# Tuning a minibinder against a Knr4/Smi1-like protein

The target was a bacterial protein containing a Knr4/Smi1-like domain, and the sequence used may cover just one domain. Its binding site combined a helix bearing hydrophobic side chains with neighboring loops and strands rich in acidic residues.

Target sequence: MWKEKLEILKKEMELYQEKTNSGIVDKEILKFQREVRKEFGYELPPDYLKLLKYINGFEYNGFILYQVDEYLTNVTSVNQHVSEFIDTNKIWYEIEENKEYIFIGDSDISFWVYSLHEKIYYELDKPVTDNIINKFKTLDELLESFFSDVLPEE

The starting minibinder, 90 residues long: SEIIELAEKLAIKLMKRLGLSDEEAEKFMKQFKLELKLRALANAKRGGYYYDYDDDDDDDAYIRYLFMFLIKVAEYNKKNKRKEEKEQKQ

Backbone model:
Amino acid sequence: MWKEKLEILKKEMELYQEKTNSGIVDKEILKFQREVRKEFGYELPPDYLKLLKYINGFEYNGFILYQVDEYLTNVTSVNQHVSEFIDTNKIWYEIEENKEYIFIGDSDISFWVYSLHEKIYYELDKPVTDNIINKFKTLDELLESFFSDVLPEE
Amino acid sequence: SEIIELAEKLAIKLMKRLGLSDEEAEKFMKQFKLELKLRALANAKRGGYYYDYDDDDDDDAYIRYLFMFLIKVAEYNKKNKRKEEKEQKQ
Repeated sequence: MWKEKLEILKKEMELYQEKTNSGIVDKEILKFQREVRKEFGYELPPDYLKLLKYINGFEYNGFILYQVDEYLTNVTSVNQHVSEFIDTNKIWYEIEENKEYIFIGDSDISFWVYSLHEKIYYELDKPVTDNIINKFKTLDELLESFFSDVLPEE
Repeated sequence: SEIIELAEKLAIKLMKRLGLSDEEAEKFMKQFKLELKLRALANAKRGGYYYDYDDDDDDDAYIRYLFMFLIKVAEYNKKNKRKEEKEQKQ
């Protein structure tokens, strides 16, 4: 379960006086969803919104899950300042082919995305979006893979 | 800036030598510039000095990032060649 791996990471981060962000509340989720519809014209998957209510973005050793943009929240980014969802996706969408995806995170070697057309999550191989590394039916499956990559091998 | 333009032209030539089409090379260079734009945005939001690596006098840093990006492109191209060979055998 990826939440167990996240708890291990939280403890490791606390040794260095680093803390993860708290989740956002329902009012902020609704505001975020409305702004995403306004900016991009699509609906966020419900399991992604559920993730943001649990943890609002994450960054560790270059592995990034995007946070809700700070102007849409009151307090939740004070622990980590992570790449913001709307601002980051606006930049990725300067390449037209990238508009097929909702980008929810990246690392040095991967994009972590949701395909709007296929309704499936993917890990894509950087530097572009043409090569699929992994395919996930659920966000939980994606997050298990993501956090397994964040943890040191052993 | 003239050094950066030369480095970008050389990067495109290297990508084509790896077997990328003109269209692929152009897309990869645009992706690189988007990643640099995101770095600049993150630095600006942290309240420090704003540095625009595209327009800064620090050409060495830009060239190092471009070199690191080209390594990723070579790895991407190698993986795609292996995938194509595997599919042809099946």

The binder's second helix lay against target Ile91, Trp92 and Ile95, while its fourth helix met the target loop around Pro127. All structures and binding outcomes here were computed, not measured. Substitutions always refer to the binder, and each mutant was built from, and compared with, the best design so far.

## 1. Phe28Tyr/Ala42Val

In the binder's second helix, Phe28 rested on target Pro127 and Val128, while Ala42 had no consistent partner. With both replaced, predicted affinity was much higher, and the pair was carried forward.

Tyr28 kept the same neighbors, and Val42 reached target Ser83. Binder Tyr76 also traded target Val128 for Asp125. Valine's extra bulk may have filled a gap, though neither substitution was tested alone.

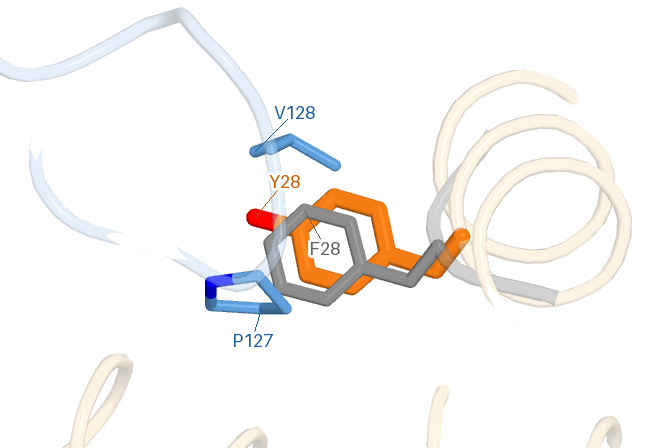
Phe28Tyr beside target Pro127 and Val128, with the old side chain in gray, the new one in orange and target residues in blue. Throughout, dashed lines are the polar contacts of just the one model drawn; a bond that most other predictions lack is treated as absent in the text.

## 2. Lys45Pro

Lys45, farther along the second helix, formed salt bridges with target Glu84 and Asp87. The proline mutant was predicted to bind far more weakly.

Pro45 made no lasting contact, and neighboring binder Arg46 lost its packing and backbone hydrogen bond with target His81. Proline lacks both a charge and a backbone amide hydrogen, so it probably disturbed the helix as well as removing the salt bridges.

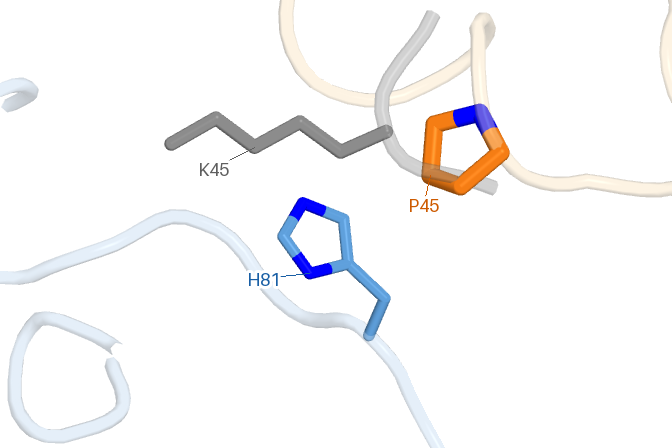
Lys45Pro near target His81, with the old binder overlaid on the new pose.

## 3. Lys30Asn

Binder Lys30 lay against target Glu94 and Ile95 and hydrogen-bonded to the Glu94 backbone. Predicted binding was weaker with asparagine.

Only the Ile95 contact survived, suggesting that the shorter, neutral side chain could not span the distance to Glu94.

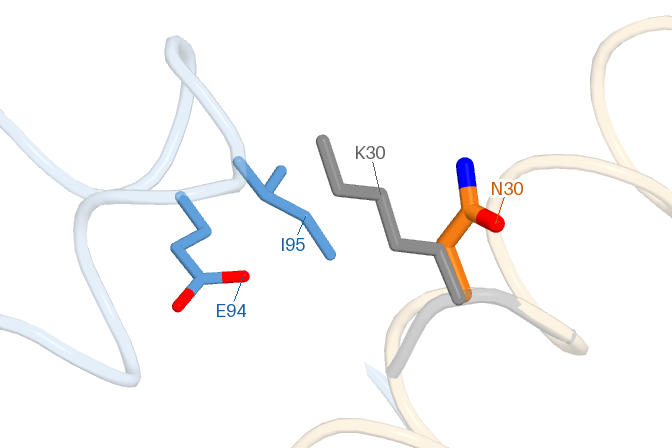
Lys30Asn with target Glu94 and Ile95.

## 4. Leu34Phe/Val42Asp

Leu34, in the second helix, nestled among target Ile91, Trp92, Glu94 and Ile95, and Val42 touched target Ser83. This mutant was predicted to bind much worse.

It could not be placed reliably on the target, so contacts offer no explanation. The ring may have crowded leucine's niche, or the aspartate may have been repelled by the acidic surface.

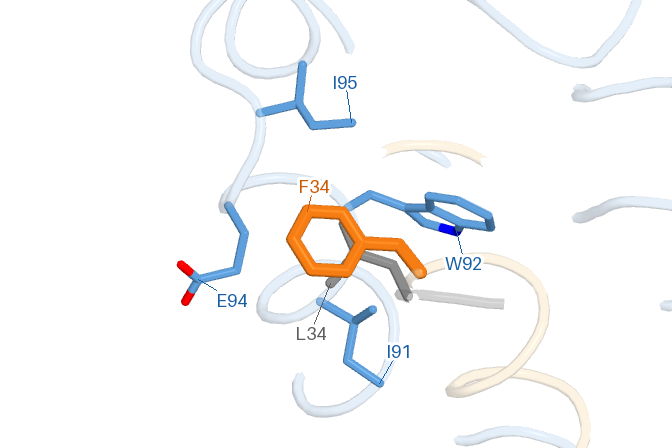
Leu34Phe among target Ile91, Trp92, Glu94 and Ile95.

## 5. Glu35Lys/Leu38Ala

Binder Glu35 touched target Trp92 and formed a salt bridge with target Lys126. About a turn away, Leu38 covered target Thr88, Ile91 and Trp92. Changing both left predicted affinity far lower.

No dependable binding arrangement emerged. Reversing the charge could have turned attraction to Lys126 into repulsion, while alanine would have left hydrophobic surface uncovered.

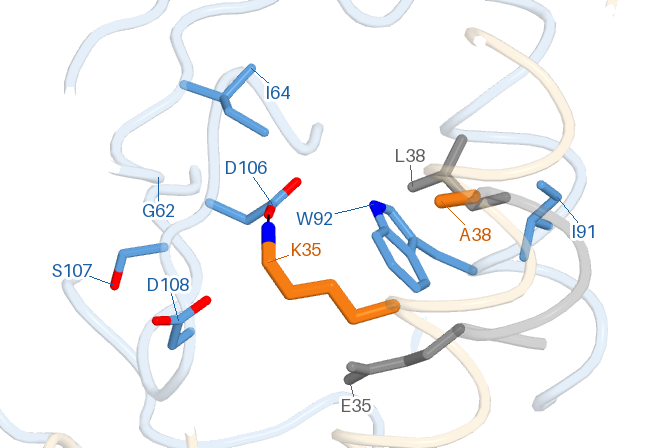
Glu35Lys/Leu38Ala with target residues including Ile91, Trp92 and Asp106.

## 6. Lys27Asn/Leu34Glu

Lys27, early in the second helix, touched target Ile95 and Val128 and paired with target Glu97 and Asp130. Leu34 sat on the hydrophobic patch around target Trp92. Predicted binding became much weaker.

The binder's position was uncertain. Burying a glutamate beside target Glu94 would probably be costly, and asparagine could not have replaced lysine's salt bridges.

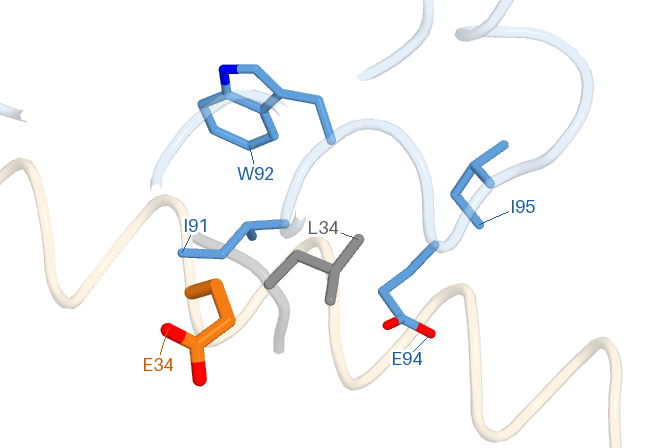
Leu34Glu with target Ile91, Trp92, Glu94 and Ile95.

## 7. Leu38Phe/Tyr76Leu

Leu38 contacted target Thr88, Ile91 and Trp92, while Tyr76, in the binder's fourth helix, spread across target Asp125, Lys126, Pro127 and Asn131. The mutant was predicted to bind worse.

Phe38 exchanged target Ile91 for Ser83 and Asp106, and Leu76 retained only Pro127 and Asn131. Binder Leu41 and Lys45 lost interactions with target Asp87, as did Val42 with Ser83. The bulky ring may have nudged the second helix, though reduced coverage at position 76 could also have mattered.

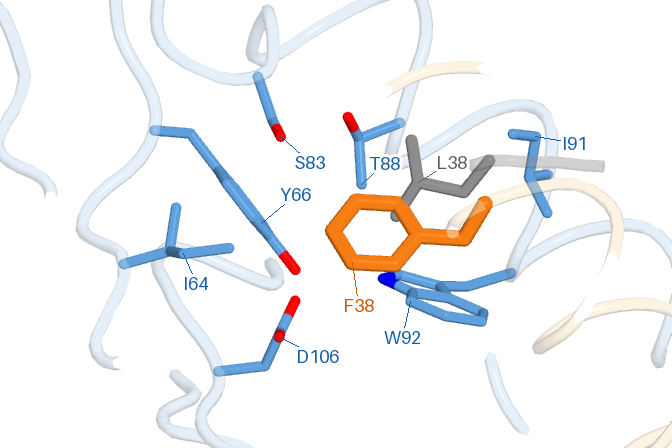
Leu38Phe amid target residues including Ser83, Thr88, Ile91, Trp92 and Asp106.

## 8. Leu34Arg/Lys45Asn

Leu34 occupied the target's hydrophobic patch, and Lys45 paired with target Glu84 and Asp87. Predicted affinity was much lower after this double substitution.

Without a trustworthy model of the complex, the cause remained open. Arginine's charged tip seems poorly suited to a largely nonpolar niche, and asparagine removed a charge that had complemented the target's acids.

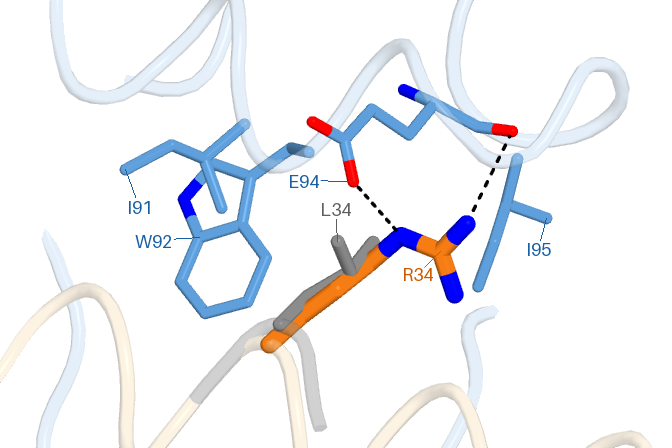
Leu34Arg alongside target Ile91, Trp92, Glu94 and Ile95.

## 9. Leu41Val

Leu41, in the second helix, leaned on target Asp87 alone. Shortening it to valine left predicted binding about the same, and the substitution was not kept.

Val41 just grazed target Ile91, while binder Glu35 added packing against target Lys126. A nonpolar side chain resting on an aspartate had probably contributed little to begin with.

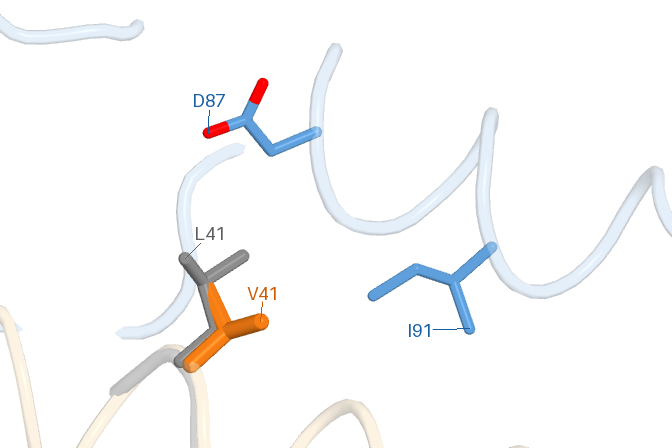
Leu41Val near target Asp87 and Ile91.

## 10. Lys27Phe/Leu34Phe

Lys27 bridged to target Glu97 and Asp130, and Leu34 fitted against target Ile91, Trp92, Glu94 and Ile95. With phenylalanine at both positions, the design was predicted to bind far more weakly.

Its placement was unreliable. Leu34Phe had now appeared in two such mutants, hinting that a ring fitted poorly there, but losing lysine's charge was another plausible cause.

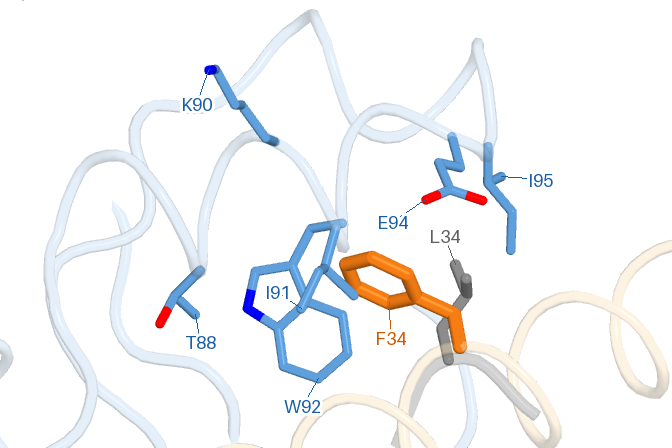
Leu34Phe near target Ile91, Trp92, Glu94 and Ile95, with the mutant overlaid on the earlier design's pose.

## 11. Leu34Tyr/Lys37Ala

Binder Leu34 and Lys37, a helical turn apart, both touched target Ile91, and Lys37 formed a salt bridge with target Glu94. Predicted binding was far weaker for this pair.

The prediction gave no convincing orientation for the binder. Tyrosine may have been too large for leucine's place, while alanine could not have paired with Glu94.

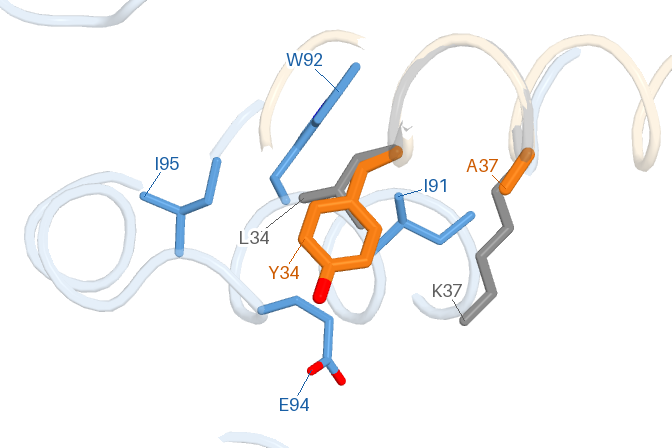
Leu34Tyr/Lys37Ala with target Ile91, Trp92, Glu94 and Ile95.

## 12. Lys45Gln/Phe69Ala

Lys45 made salt bridges to target Glu84 and Asp87, and Phe69, in the fourth helix, lay on target Pro127. The mutant's predicted affinity was much lower.

Gln45 hydrogen-bonded to both acids and touched target His81, whereas Ala69 had no stable partner. Among other shifts, target Pro127 lost binder Tyr76 but gained binder Gln31. Neutral hydrogen bonds may have been poor replacements for salt bridges, and Pro127 may have needed its aromatic cover; the two effects could not be separated.

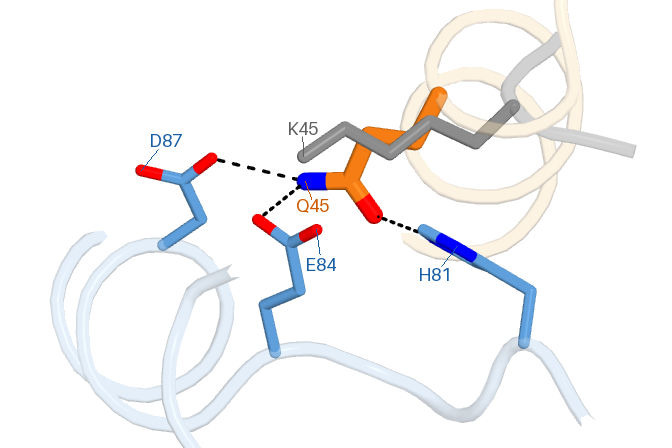
Lys45Gln with target His81, Glu84 and Asp87.

## 13. Glu35Arg/Lys37His

Both original residues made salt bridges, binder Glu35 with target Lys126 and binder Lys37 with target Glu94. The altered design was predicted to bind much worse.

Arg35 left target Trp92 and put a positive charge near Lys126. His37 kept target Ile91 but lost its salt bridge. The poorer charge match probably outweighed new hydrogen bonds from binder Tyr76 to the target backbone at Asp130 and Asn131.

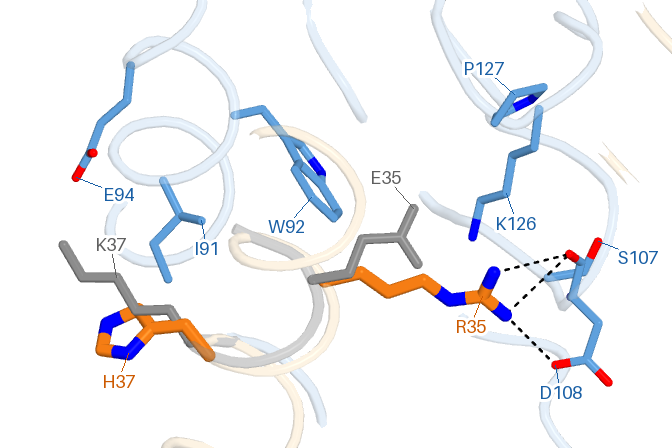
Glu35Arg/Lys37His with target residues including Ile91, Trp92, Glu94 and Lys126.

## 14. Gln31Met

Gln31, in the second helix, contacted target Trp92, Ile95 and Val128. With methionine there, the design was predicted to bind more tightly and became the best design so far.

Met31 kept Trp92 and Ile95 and, in this model, reached target Phe111 in place of Val128. As the only substitution, it accounted for the gain, probably because a flexible nonpolar chain suited these hydrophobic neighbors better than a polar amide did.

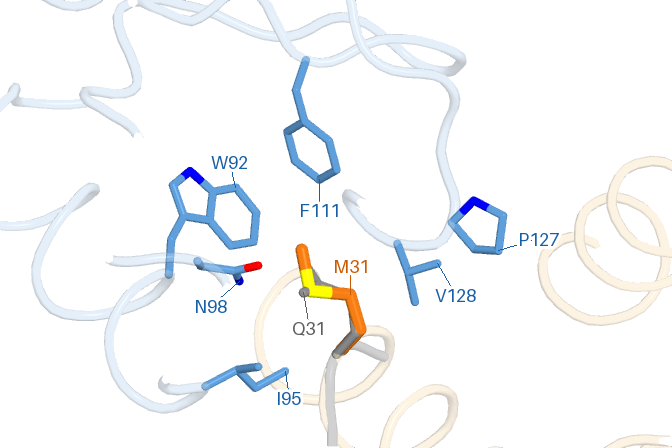
Gln31Met among target residues including Trp92, Ile95, Phe111 and Val128.

## 15. Lys37Arg/Leu38Ile

Lys37 touched target Ile91 and paired with target Glu94, while adjacent Leu38 met target Thr88, Ile91 and Trp92. Predicted binding was stronger, and both substitutions were retained.

Arg37 and Ile38 kept the same partners. Elsewhere, binder Val42 gained target Val82, and binder Glu35 came near the similarly charged target Asp106. These contacts do not clearly explain the gain. Arginine's broader charged group or isoleucine's different branching may have refined the fit.

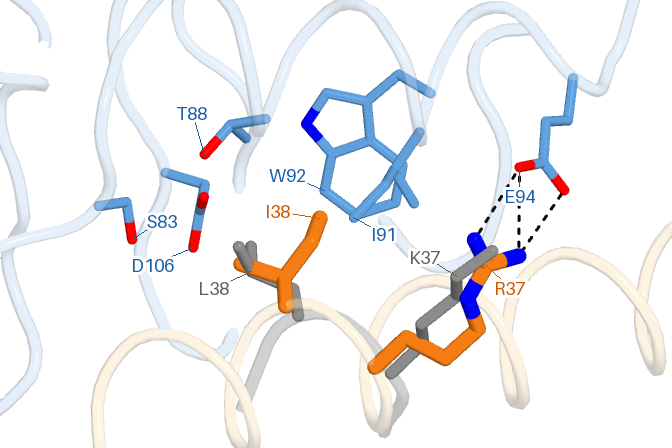
Lys37Arg/Leu38Ile with target residues including Thr88, Ile91, Trp92 and Glu94.

## 16. Lys27Val/Tyr76Thr

Lys27 touched target Ile95 and paired with target Glu97 and Asp130. Tyr76 covered target Asp125 through Val128 and hydrogen-bonded to target Asn131. Predicted affinity was essentially unchanged, so the pair was not adopted.

Val27 kept Ile95 without the salt bridges. Thr76 touched target Pro127 and hydrogen-bonded to the backbone of target Lys126, a residue that also gained packing from binder Glu35. Either the new interactions offset the losses, or those salt bridges had been worth little.

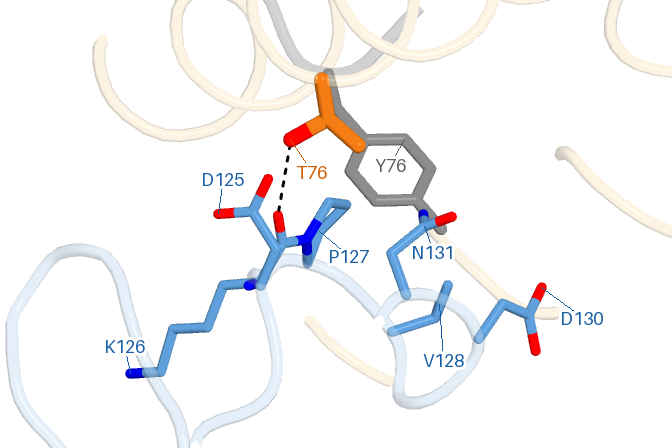
Tyr76Thr beside target residues including Lys126, Pro127 and Asn131.

## The resulting design

The best design overall was mutant 15, carrying Phe28Tyr/Gln31Met/Lys37Arg/Leu38Ile/Ala42Val. Its predicted affinity was far higher than the starting design's, and its interface was modelled with confidence.

Final sequence: SEIIELAEKLAIKLMKRLGLSDEEAEKYMKMFKLELRIRALVNAKRGGYYYDYDDDDDDDAYIRYLFMFLIKVAEYNKKNKRKEEKEQKQ

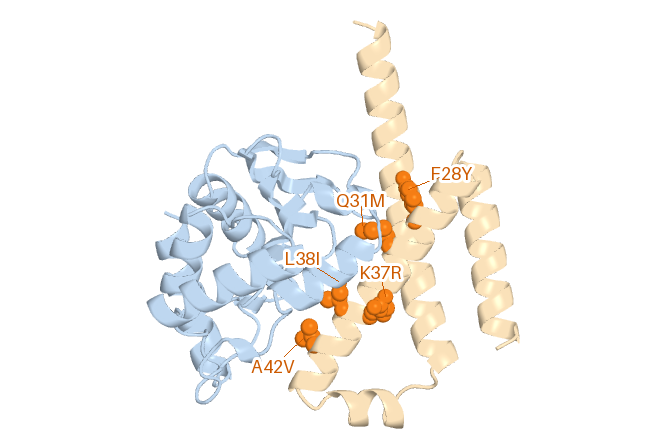
The final complex, with the target in pale blue, the binder in pale orange and side chains that differ from the start as orange spheres.

## What this target wants from a binder

The predictions favored a stripe of medium-sized nonpolar side chains, binder Met31, Leu34 and Ile38, over target Ile91, Trp92 and Ile95. Every mutant with an aromatic or charged residue at position 34 had much weaker predicted binding, although each carried a second substitution. Alanine and phenylalanine at 38 also appeared only in disfavored pairs.

Around that stripe, the predictions favored complementary charges: binder Lys30 and Arg37 at target Glu94, binder Glu35 at target Lys126, and binder Lys45 at target Glu84. Binder Tyr28, Phe69 and Tyr76 covered target Pro127, and Val42, which arrived with Tyr28, extended the packing to target Val82 and Ser83. There was some freedom, since valine was tolerated at 41, as were valine at 27 and threonine at 76 together.

The changes to avoid, by these predictions, were rings or charges at binder position 34, a positive charge at 35, asparagine at 30 and proline at 45. Only the last two were tested in isolation.